# Nanobody mutations at the surface of a DUF4829 domain

## The surface covered by the binder

The nanobody covered a patch of β-sheet and an adjoining acidic loop on a DUF4829 domain-containing protein from Actinomadura. All structures and outcomes described here reflect a computational prediction of the interface, and none was measured in a laboratory.

Target sequence: MSQAAVQVMWTVDAAIDRGQGDAYRRARPFLTPEYAARSDAQPLGAVPSAWRDHRAYARVRLAPQTPEDGVPPDNARTAHRQWEVTVTPVGRDGWKGPSTRAVAFVTLTRGAGDAWRVSGVTTA

Starting nanobody: QVQLVESGGGLVQAEGSLRLSCLVSGDVPSLYLLGWYRQAPGKQREFVARIFSNGVTYYADSVRGRFTISKDNSKKTLYLQMGSLQPEDTAVYYCRLFTVNVYWGQGTQVTVSS

The predicted pose of the binder on its target:
Amino acid sequence: MSQAAVQVMWTVDAAIDRGQGDAYRRARPFLTPEYAARSDAQPLGAVPSAWRDHRAYARVRLAPQTPEDGVPPDNARTAHRQWEVTVTPVGRDGWKGPSTRAVAFVTLTRGAGDAWRVSGVTTA
Amino acid sequence: QVQLVESGGGLVQAEGSLRLSCLVSGDVPSLYLLGWYRQAPGKQREFVARIFSNGVTYYADSVRGRFTISKDNSKKTLYLQMGSLQPEDTAVYYCRLFTVNVYWGQGTQVTVSS
Repeated sequence: MSQAAVQVMWTVDAAIDRGQGDAYRRARPFLTPEYAARSDAQPLGAVPSAWRDHRAYARVRLAPQTPEDGVPPDNARTAHRQWEVTVTPVGRDGWKGPSTRAVAFVTLTRGAGDAWRVSGVTTA
Repeated sequence: QVQLVESGGGLVQAEGSLRLSCLVSGDVPSLYLLGWYRQAPGKQREFVARIFSNGVTYYADSVRGRFTISKDNSKKTLYLQMGSLQPEDTAVYYCRLFTVNVYWGQGTQVTVSS
């Protein structure tokens, strides 16, 4: 579940998105209602001008990582995942931008209704 | 090319306080994770505290309530305020920067006398 959410959150398309906030809204089905509401209230980040100039979209590659030291172990209600995110912008005009890398730290929470949902993402 | 330089270590009596600093220089991405680790003689290095670029913090159970991690973005400096120090806190304390790569400082010695 965390992989699909992170994939969607980083899949930005300059032709249809104003910023990453639009990608986060597409990930809403993966999020707890509380986190979805918090994410919606944040200011939208802008798509980089280079992406806009080339009508670029993100090709996203994810690799799982070992969680950082001191992260609590998974239990019946809470889990933690860590993903390396590689984004390569691909322009519709044939432009290919440089790849960038980030790390997503994902918290997952299971409510009384049994569904695991993403309750937080922090990025490095 | 990132460099981390710790300072502020020293000798202190039990129940005392110290503030460690870590100066971060070089090209640091806007998204990062900074943290403190420590290594006592004959033991494995252990996590102490971390702070993300967005301000979210985490602490090891052994230091929660006694230590506070913070950062000053304008000074590019990470801090660890250590209170209620005990002899068990004696260790070399290391600053760590994690972006996609990992960078370590050289460490600063903290010695707590009984």

Residues were numbered sequentially along each chain, without an antibody numbering scheme. On the target, the loop presented Glu68, Asp69 and Gly70, while the sheet presented Arg101, Val103, Phe105 and the C-terminal stretch from Thr122 to Ala124. The binder's CDR1 lay along that stretch, CDR2 reached from it to the loop, and CDR3 spanned Glu68 and the sheet. Framework residues Tyr37 and Phe47 rested on the loop. Each round mutated the best design so far, termed the template, and was compared with it.

## CDR2 and CDR1 on the C-terminal strand

Round 1 combined F52W+V100K. The binder's Phe52, in CDR2, had packed against target Phe105 and Thr122, and its Val100, in CDR3, against target Arg101. Predicted affinity afterwards stood far below that of the template, which was retained. The variant could not be placed reliably. Tryptophan may have been too bulky, or lysine repelled by Arg101, but the two effects were not separable.

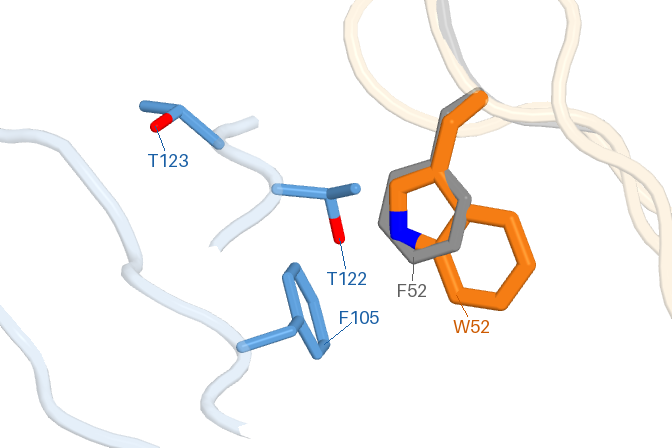
F52W is superimposed on the template's pose near Phe105, Thr122 and Thr123, with the old side chain gray, the new one orange and target residues blue. Each close-up shows one of several predicted models, with close polar atoms joined by dashes; the text follows the consensus of the predictions, so the two can differ.

Round 2 introduced N54Y+V56S in CDR2, where Asn54 had grazed target Thr122 and Val56 had packed against it. Predicted affinity went down sharply, and the pair was dropped. No dependable binding geometry emerged. Serine would offer less nonpolar surface to the threonine, and tyrosine would need more room, so either could have contributed.

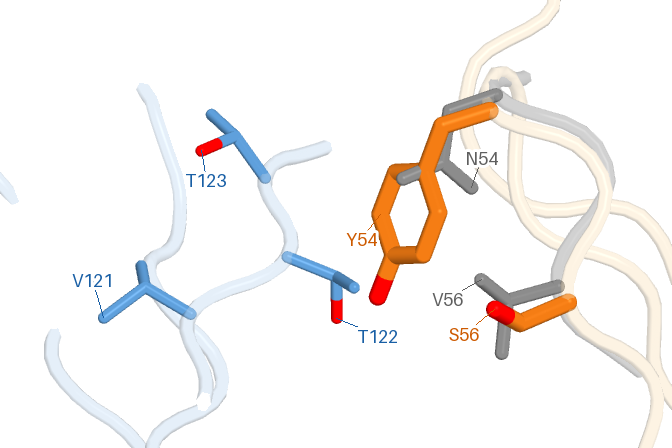
N54Y+V56S is overlaid on the template's pose beside target Val121, Thr122 and Thr123.

Round 3 tested Y32R in CDR1, replacing a tyrosine that only brushed target Thr123 and Ala124. The mutation was predicted to disfavor binding and was not kept. The variant's placement was uncertain, and the loss of such marginal contacts did not explain the result.

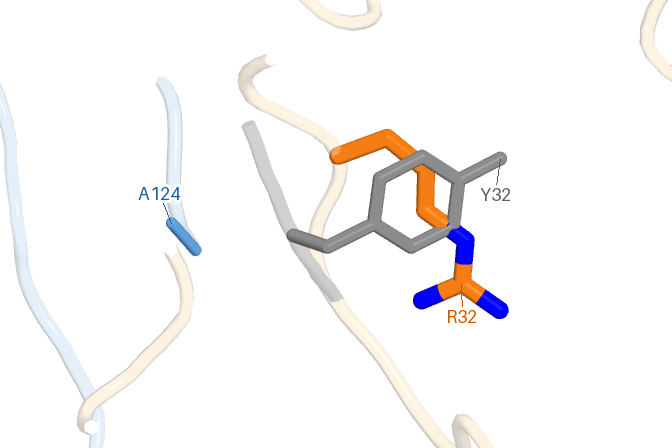
Y32R is shown next to target Ala124.

## The sheet face and the acidic loop

Round 4 made L33V+N54W+F98V+T99L. In the binder, Leu33 had lain on target Phe105, and Phe98 on Glu68, Val103 and Phe105. Asn54 had been at the fringe of Thr122, and Thr99 at that of Val103 and Ala124. Modelled affinity fell far below that of the template, and the set was discarded. No trustworthy complex was obtained. Shortening both residues over Phe105 may have left a gap, although the enlargements at 54 and 99 could also have interfered.

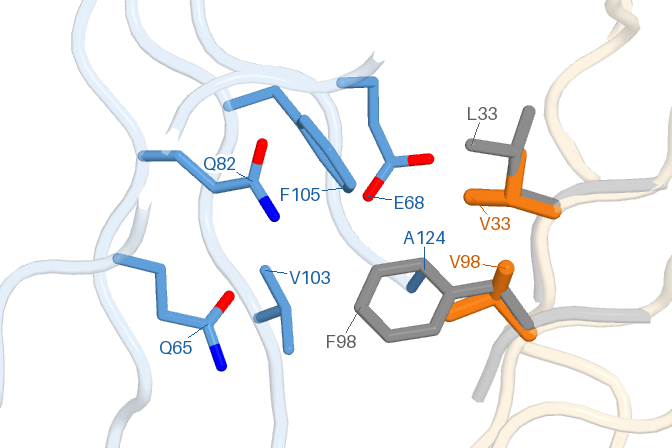
F98V+L33V is superimposed on the template's pose near target Glu68, Val103 and Phe105.

Round 5 examined R50N in CDR2, where the arginine had hydrogen-bonded to the backbone of target Asp69. Predicted affinity went down, so Arg50 stayed. The model did not settle on a pose, which left it unclear whether the missing bond or some property of asparagine itself was responsible.

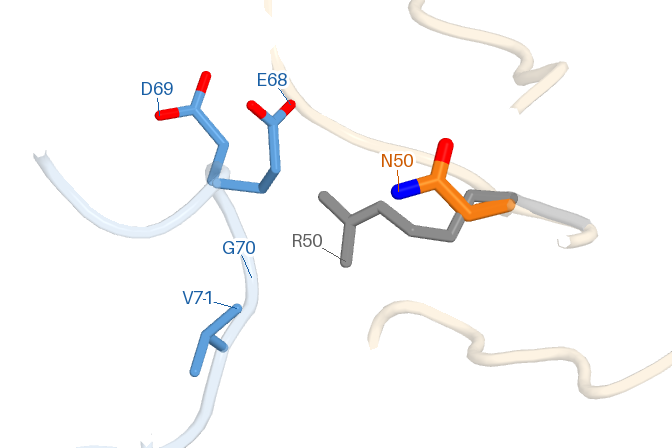
R50N is overlaid on the template's pose beside the target loop from Glu68 to Val71.

Round 6 comprised L31M+Y32Q+F52M+V56I. The binder's Leu31 had packed on target Thr123 and Ala124, with Tyr32 just reaching them; Phe52 had covered Phe105 and Thr122, and Val56 had met Thr122. Together the mutations were predicted to disfavor binding, and they were set aside. The binding mode was unresolved. Flexible methionine may have substituted poorly for the ring at 52, but that change was not isolated.

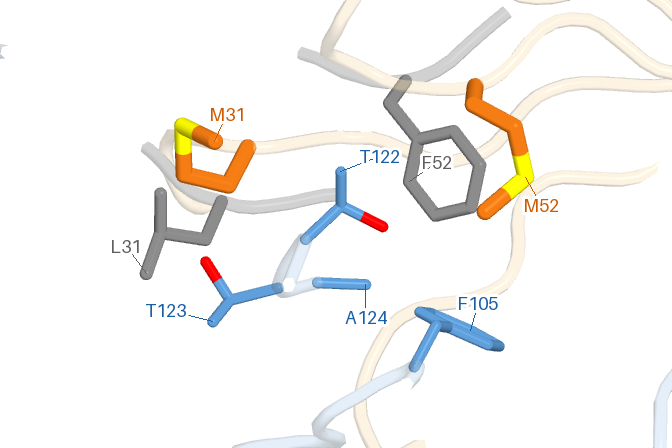
F52M+L31M is shown with target Phe105, Thr122, Thr123 and Ala124.

Round 7 joined Y32T+L33N+R96H+V100W. The binder's Tyr32 had skimmed target Thr123 and Ala124, Leu33 had rested on Phe105, Arg96 had formed a salt bridge with Glu68, and Val100 had lain against Arg101. Computed affinity stood below that of the template, which remained in use. No pose could be assigned with confidence. Histidine, being short and mostly neutral, would struggle to maintain the salt bridge, and asparagine would put a polar group on Phe105; both were plausible liabilities.

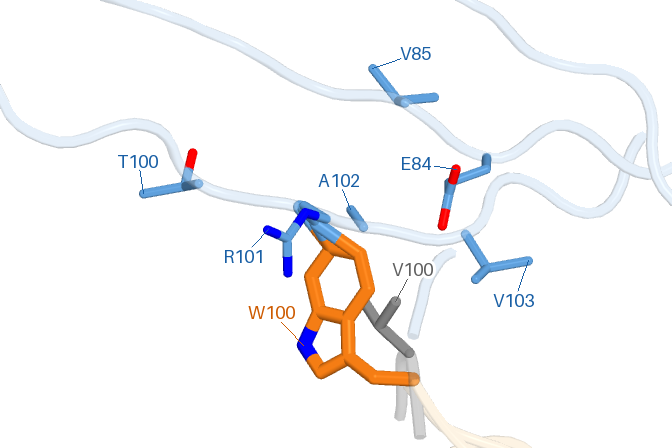
V100W is shown near target Glu84, Arg101, Ala102 and Val103.

Round 8 paired L31V+R96K, altering the CDR1 leucine on target Thr123 and Ala124 and the CDR3 arginine bridged to Glu68. Predicted affinity declined, and neither mutation was retained. The orientation of the variant was uncertain. Both replacements preserved chemical character while shortening the side chain, so reduced reach was a possible cause, though not one attributable to either position.

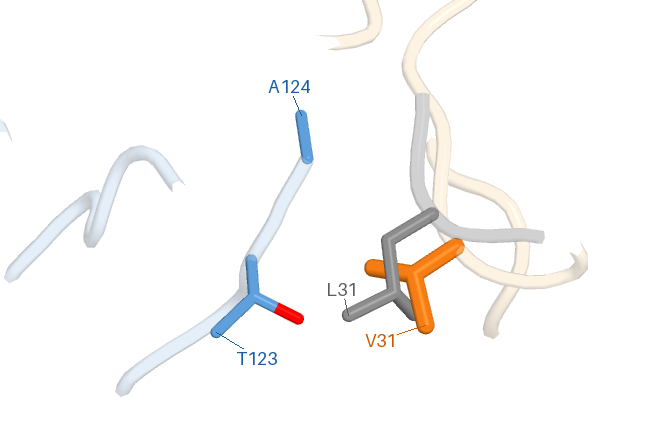
L31V is shown beside target Thr123 and Ala124.

Round 9 placed F98R+V100P in CDR3. Phe98 had packed against target Glu68, Val103 and Phe105, and Val100 against Arg101. The pair was predicted to favor binding strongly, and the variant became the template. Arg98 formed a salt bridge with Glu68 and a hydrogen bond to Gln65. Pro100 lay against Arg101 and Ala102, and the binder's unchanged Asn101 gained a hydrogen bond to target Arg101. A cation probably suited the acidic neighborhood better than a phenyl ring, and proline may have stiffened CDR3 in a useful shape. Their separate shares were unknown.

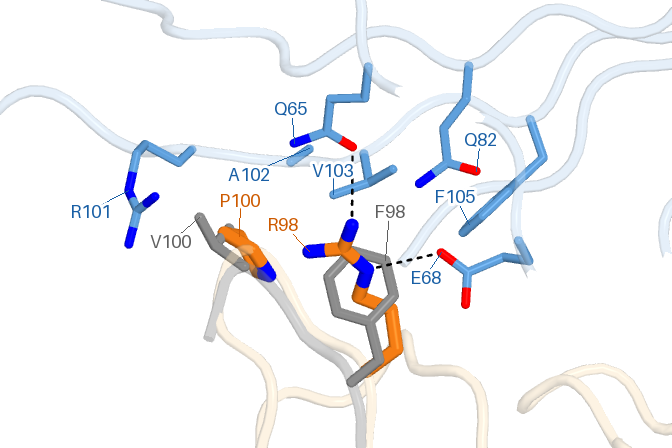
F98R+V100P is shown with target Gln65, Glu68, Arg101, Ala102, Val103 and Phe105.

Round 10 applied L33V+F52L+N54D+R98E. In this template, Leu33 had contacted target Glu68 and Phe105, Phe52 had contacted Phe105 and Thr122, and Asn54 had grazed Thr122. Arg98 had engaged Gln65 and Glu68. Predicted affinity stood far below that of the template, and the set was rejected. No reliable complex was modelled. Glu98 would set a negative charge against Glu68, a likely penalty, while the smaller residues at 33 and 52 may have uncovered Phe105.

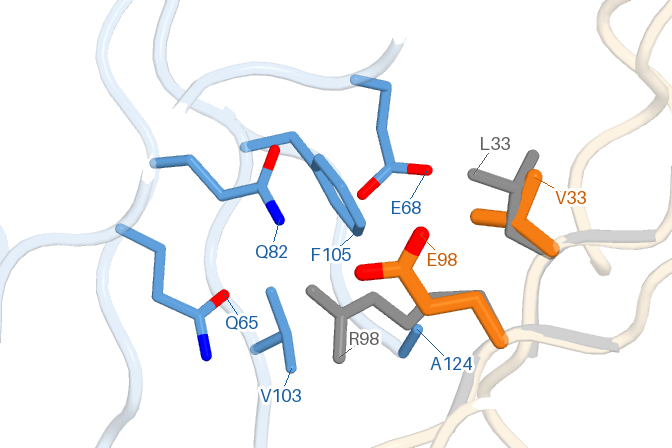
R98E+L33V is superimposed on the template's pose near target Gln65, Glu68 and Phe105.

Round 11 combined L31M+F52Y+T99F+P100S. The binder's Leu31 had rested on target Thr123 and Ala124, Phe52 on Phe105 and Thr122, and Pro100 on Arg101 and Ala102; Thr99 had hardly reached Val103 and Ala124. Predicted affinity went down steeply, leaving the template unchanged. The variant's position was indeterminate. Serine may have loosened CDR3, or phenylalanine at 99 may have crowded the sheet, but no single mutation could be blamed.

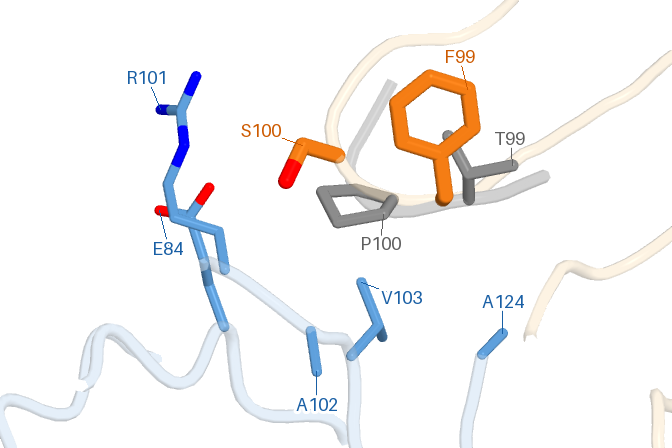
P100S+T99F is shown near target Arg101, Ala102, Val103 and Ala124.

## Between the strand edge and the loop

Round 12 tested Y32N, at the CDR1 tyrosine that lightly touched target Thr123 and Ala124. The mutation was predicted to disfavor binding and was not adopted. Asn32 nevertheless packed on both residues and hydrogen-bonded to the Thr123 backbone. Elsewhere, binder Tyr37 gained a hydrogen bond to Asp69, Arg50 a salt bridge with Glu68, and Asn54 packing on Thr122. Leu31 lost its packing on Thr123, as did Phe52 on Thr122. These mixed changes offered no clear explanation, and showed that added polar contacts need not improve a prediction.

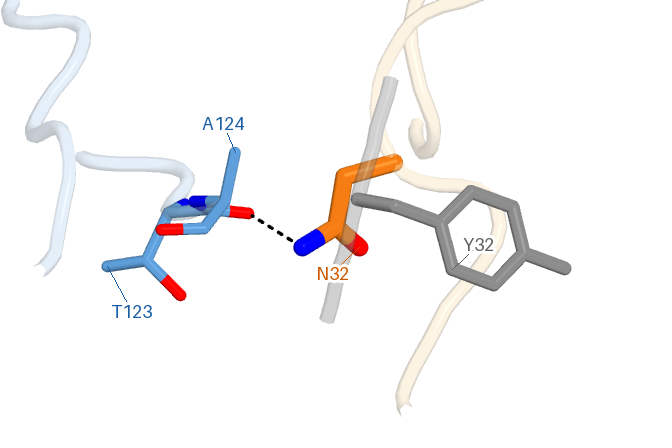
Y32N is shown beside target Thr123 and Ala124.

Round 13 introduced R50T, removing the CDR2 arginine that hydrogen-bonded to the target's Asp69 backbone. Predicted affinity stood above that of the template, and the mutation was carried forward. Thr50 itself scarcely reached Asp69, but binder Tyr37 gained a hydrogen bond to that residue, and Phe52 exchanged Thr122 for packing on Glu68 and Val71. The compact, branched threonine may have let its neighbors settle against the loop. Size alone seemed insufficient, because asparagine had fared poorly here, albeit on an earlier template.

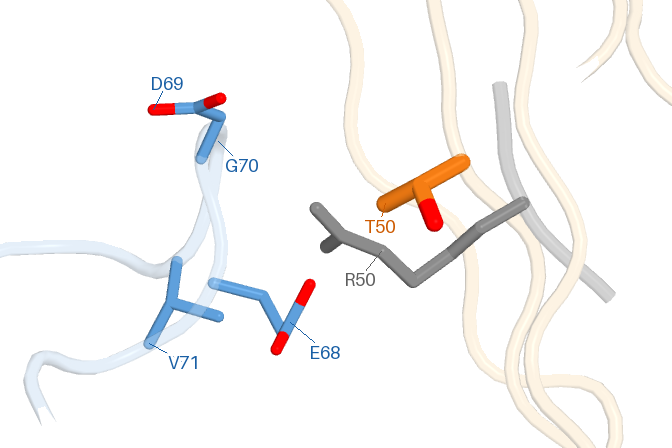
R50T is shown with target Glu68, Asp69, Gly70 and Val71.

Round 14 made S53R+N54H+Y58N+R96K. In the binder, Ser53 had bordered target Thr122 and Thr123, Asn54 had packed on Thr122, Tyr58 had covered Gly70, Val71 and Pro72, and Arg96 had paired with Glu68. Predicted affinity dropped substantially, and the set was abandoned. Lys96 preserved the salt bridge, but Arg53 made no lasting contact, His54 only grazed Thr122, and Asn58 only grazed Gly70. Phe52 also left Glu68. Removing the aromatic cover from the loop was a likely contributor, although it was not tested alone.

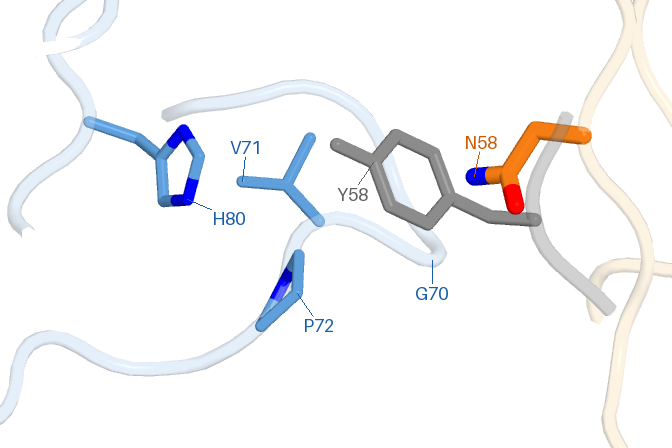
Y58N is shown beside target Gly70, Val71, Pro72 and His80.

Round 15 paired F52I+T99W. The binder's Phe52 had lain against target Glu68, Val71 and Phe105, while Thr99 had marginal contact with Val103 and Ala124. The pair was predicted to disfavor binding heavily and was discarded. No credible pose resulted. Isoleucine may have failed to replace the flat ring, or tryptophan may have been too large for position 99.

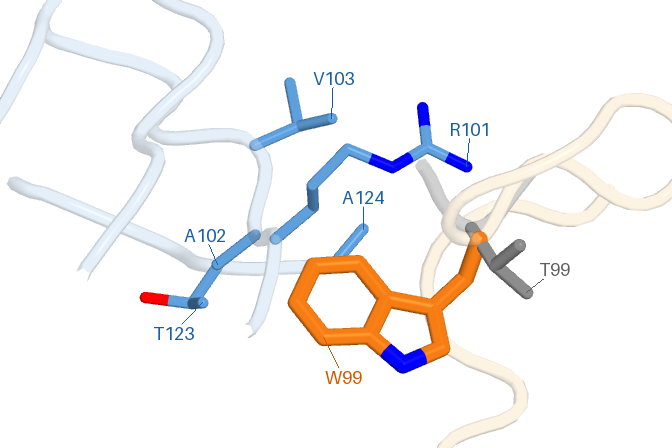
T99W is overlaid on the template's pose near target Arg101, Val103 and Ala124.

## CDR1 at the target's C-terminus

Round 16 returned to Y32R, on a template whose Tyr32 just brushed target Ala124. Computed affinity stood roughly level with that of the template, which was kept. Arg32 remained peripheral, only skimming Thr123 and Ala124. The contrast with round 3 suggested that tolerance of this mutation depended on the rest of the binder.

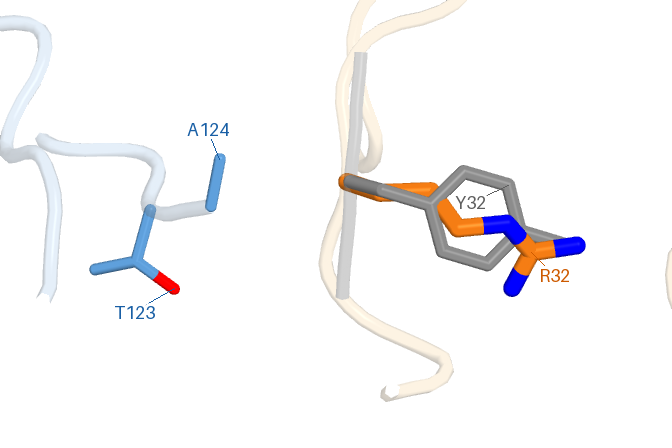
Y32R is shown next to target Thr123 and Ala124.

Round 17 comprised L31R+Y32R+F52Y+R98K. The binder's Leu31 had packed on target Thr123, Tyr32 had grazed Ala124, and Phe52 had met Glu68, Val71 and Phe105. Arg98 had hydrogen-bonded to Gln65 and formed a salt bridge with Glu68. Predicted affinity went up, and the variant became the template. Arg31 both packed on and hydrogen-bonded to Thr123, whereas Arg32 stayed marginal. Tyr52 lay on Phe105 and Thr122, and the unchanged Ser53 gained hydrogen bonds to Thr122 and the Thr123 backbone. Lys98 packed against Glu68 and Val103 without the arginine's polar bonds. Better bonding along the C-terminal strand may have outweighed that loss, but the gain could be credited only to the set.

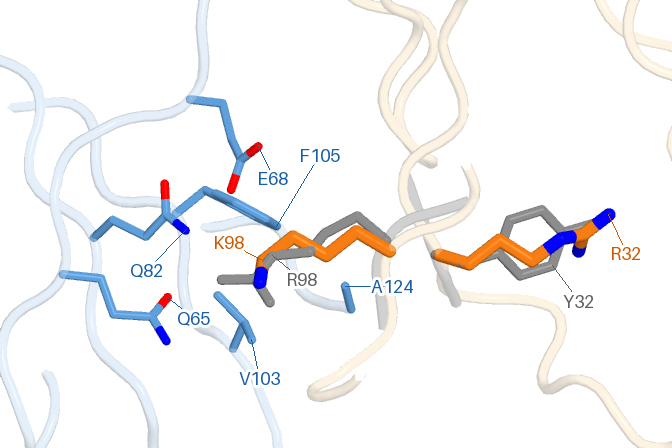
R98K+Y32R is shown with target Gln65, Glu68, Val103, Phe105 and Ala124.

Round 18 tested R31H, replacing the CDR1 arginine that packed on and hydrogen-bonded to target Thr123. The mutation had an approximately neutral influence on predicted binding, and the template was retained. His31 made only glancing contact with Thr123 and Ala124, which suggested that the arginine's hydrogen bond contributed little by itself.

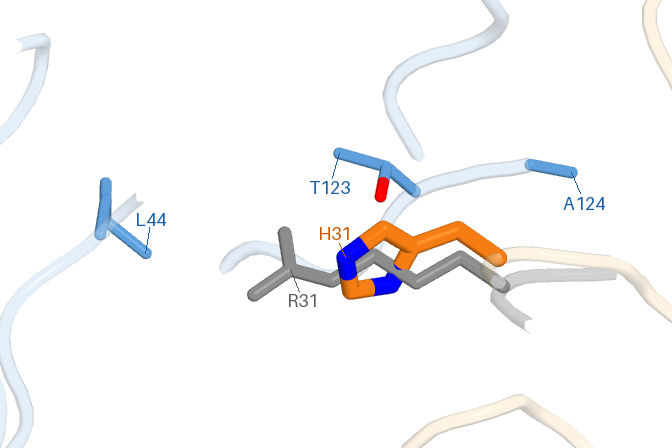
R31H is shown near target Leu44, Thr123 and Ala124.

## Requirements of the target surface

The best design overall came from round 17 and carried L31R+Y32R+R50T+F52Y+R98K+V100P. Its interface was modelled with confidence, and its predicted affinity was far above that of the starting nanobody.

Final nanobody: QVQLVESGGGLVQAEGSLRLSCLVSGDVPSRRLLGWYRQAPGKQREFVATIYSNGVTYYADSVRGRFTISKDNSKKTLYLQMGSLQPEDTAVYYCRLKTPNVYWGQGTQVTVSS

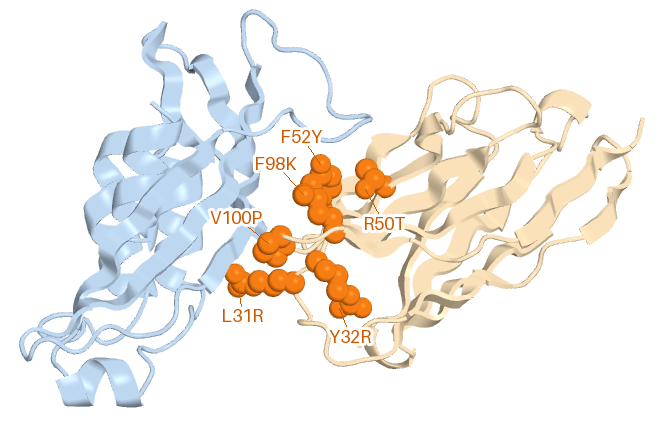
The whole final complex is shown with the target pale blue, the binder pale orange and the side chains that differ from the start as orange spheres.

At the target's acidic loop, the predictions favored positive side chains near Glu68: a salt-bridging arginine at binder position 96, and arginine or lysine at 98. Aromatic Tyr37, Phe47 and Tyr58 covered the stretch from Asp69 to Pro72, with threonine preferred to arginine at 50. On the sheet, they favored leucine at 33 and phenylalanine or tyrosine at 52 over target Phe105, and proline at 100, with Asn101 beside it, against target Arg101. Small polar Ser53 and Asn54 suited the strand bearing Thr122 and Thr123. Position 31 accepted arginine or histidine, while 32 was peripheral and dependent on context.

The predictions disfavored variants with an acid at 98, a smaller residue at 33 or 58, a nonaromatic residue or tryptophan at 52, or added bulk at 54 or 99. Each of these changes occurred only in combination with others, so they marked risks rather than established individual causes.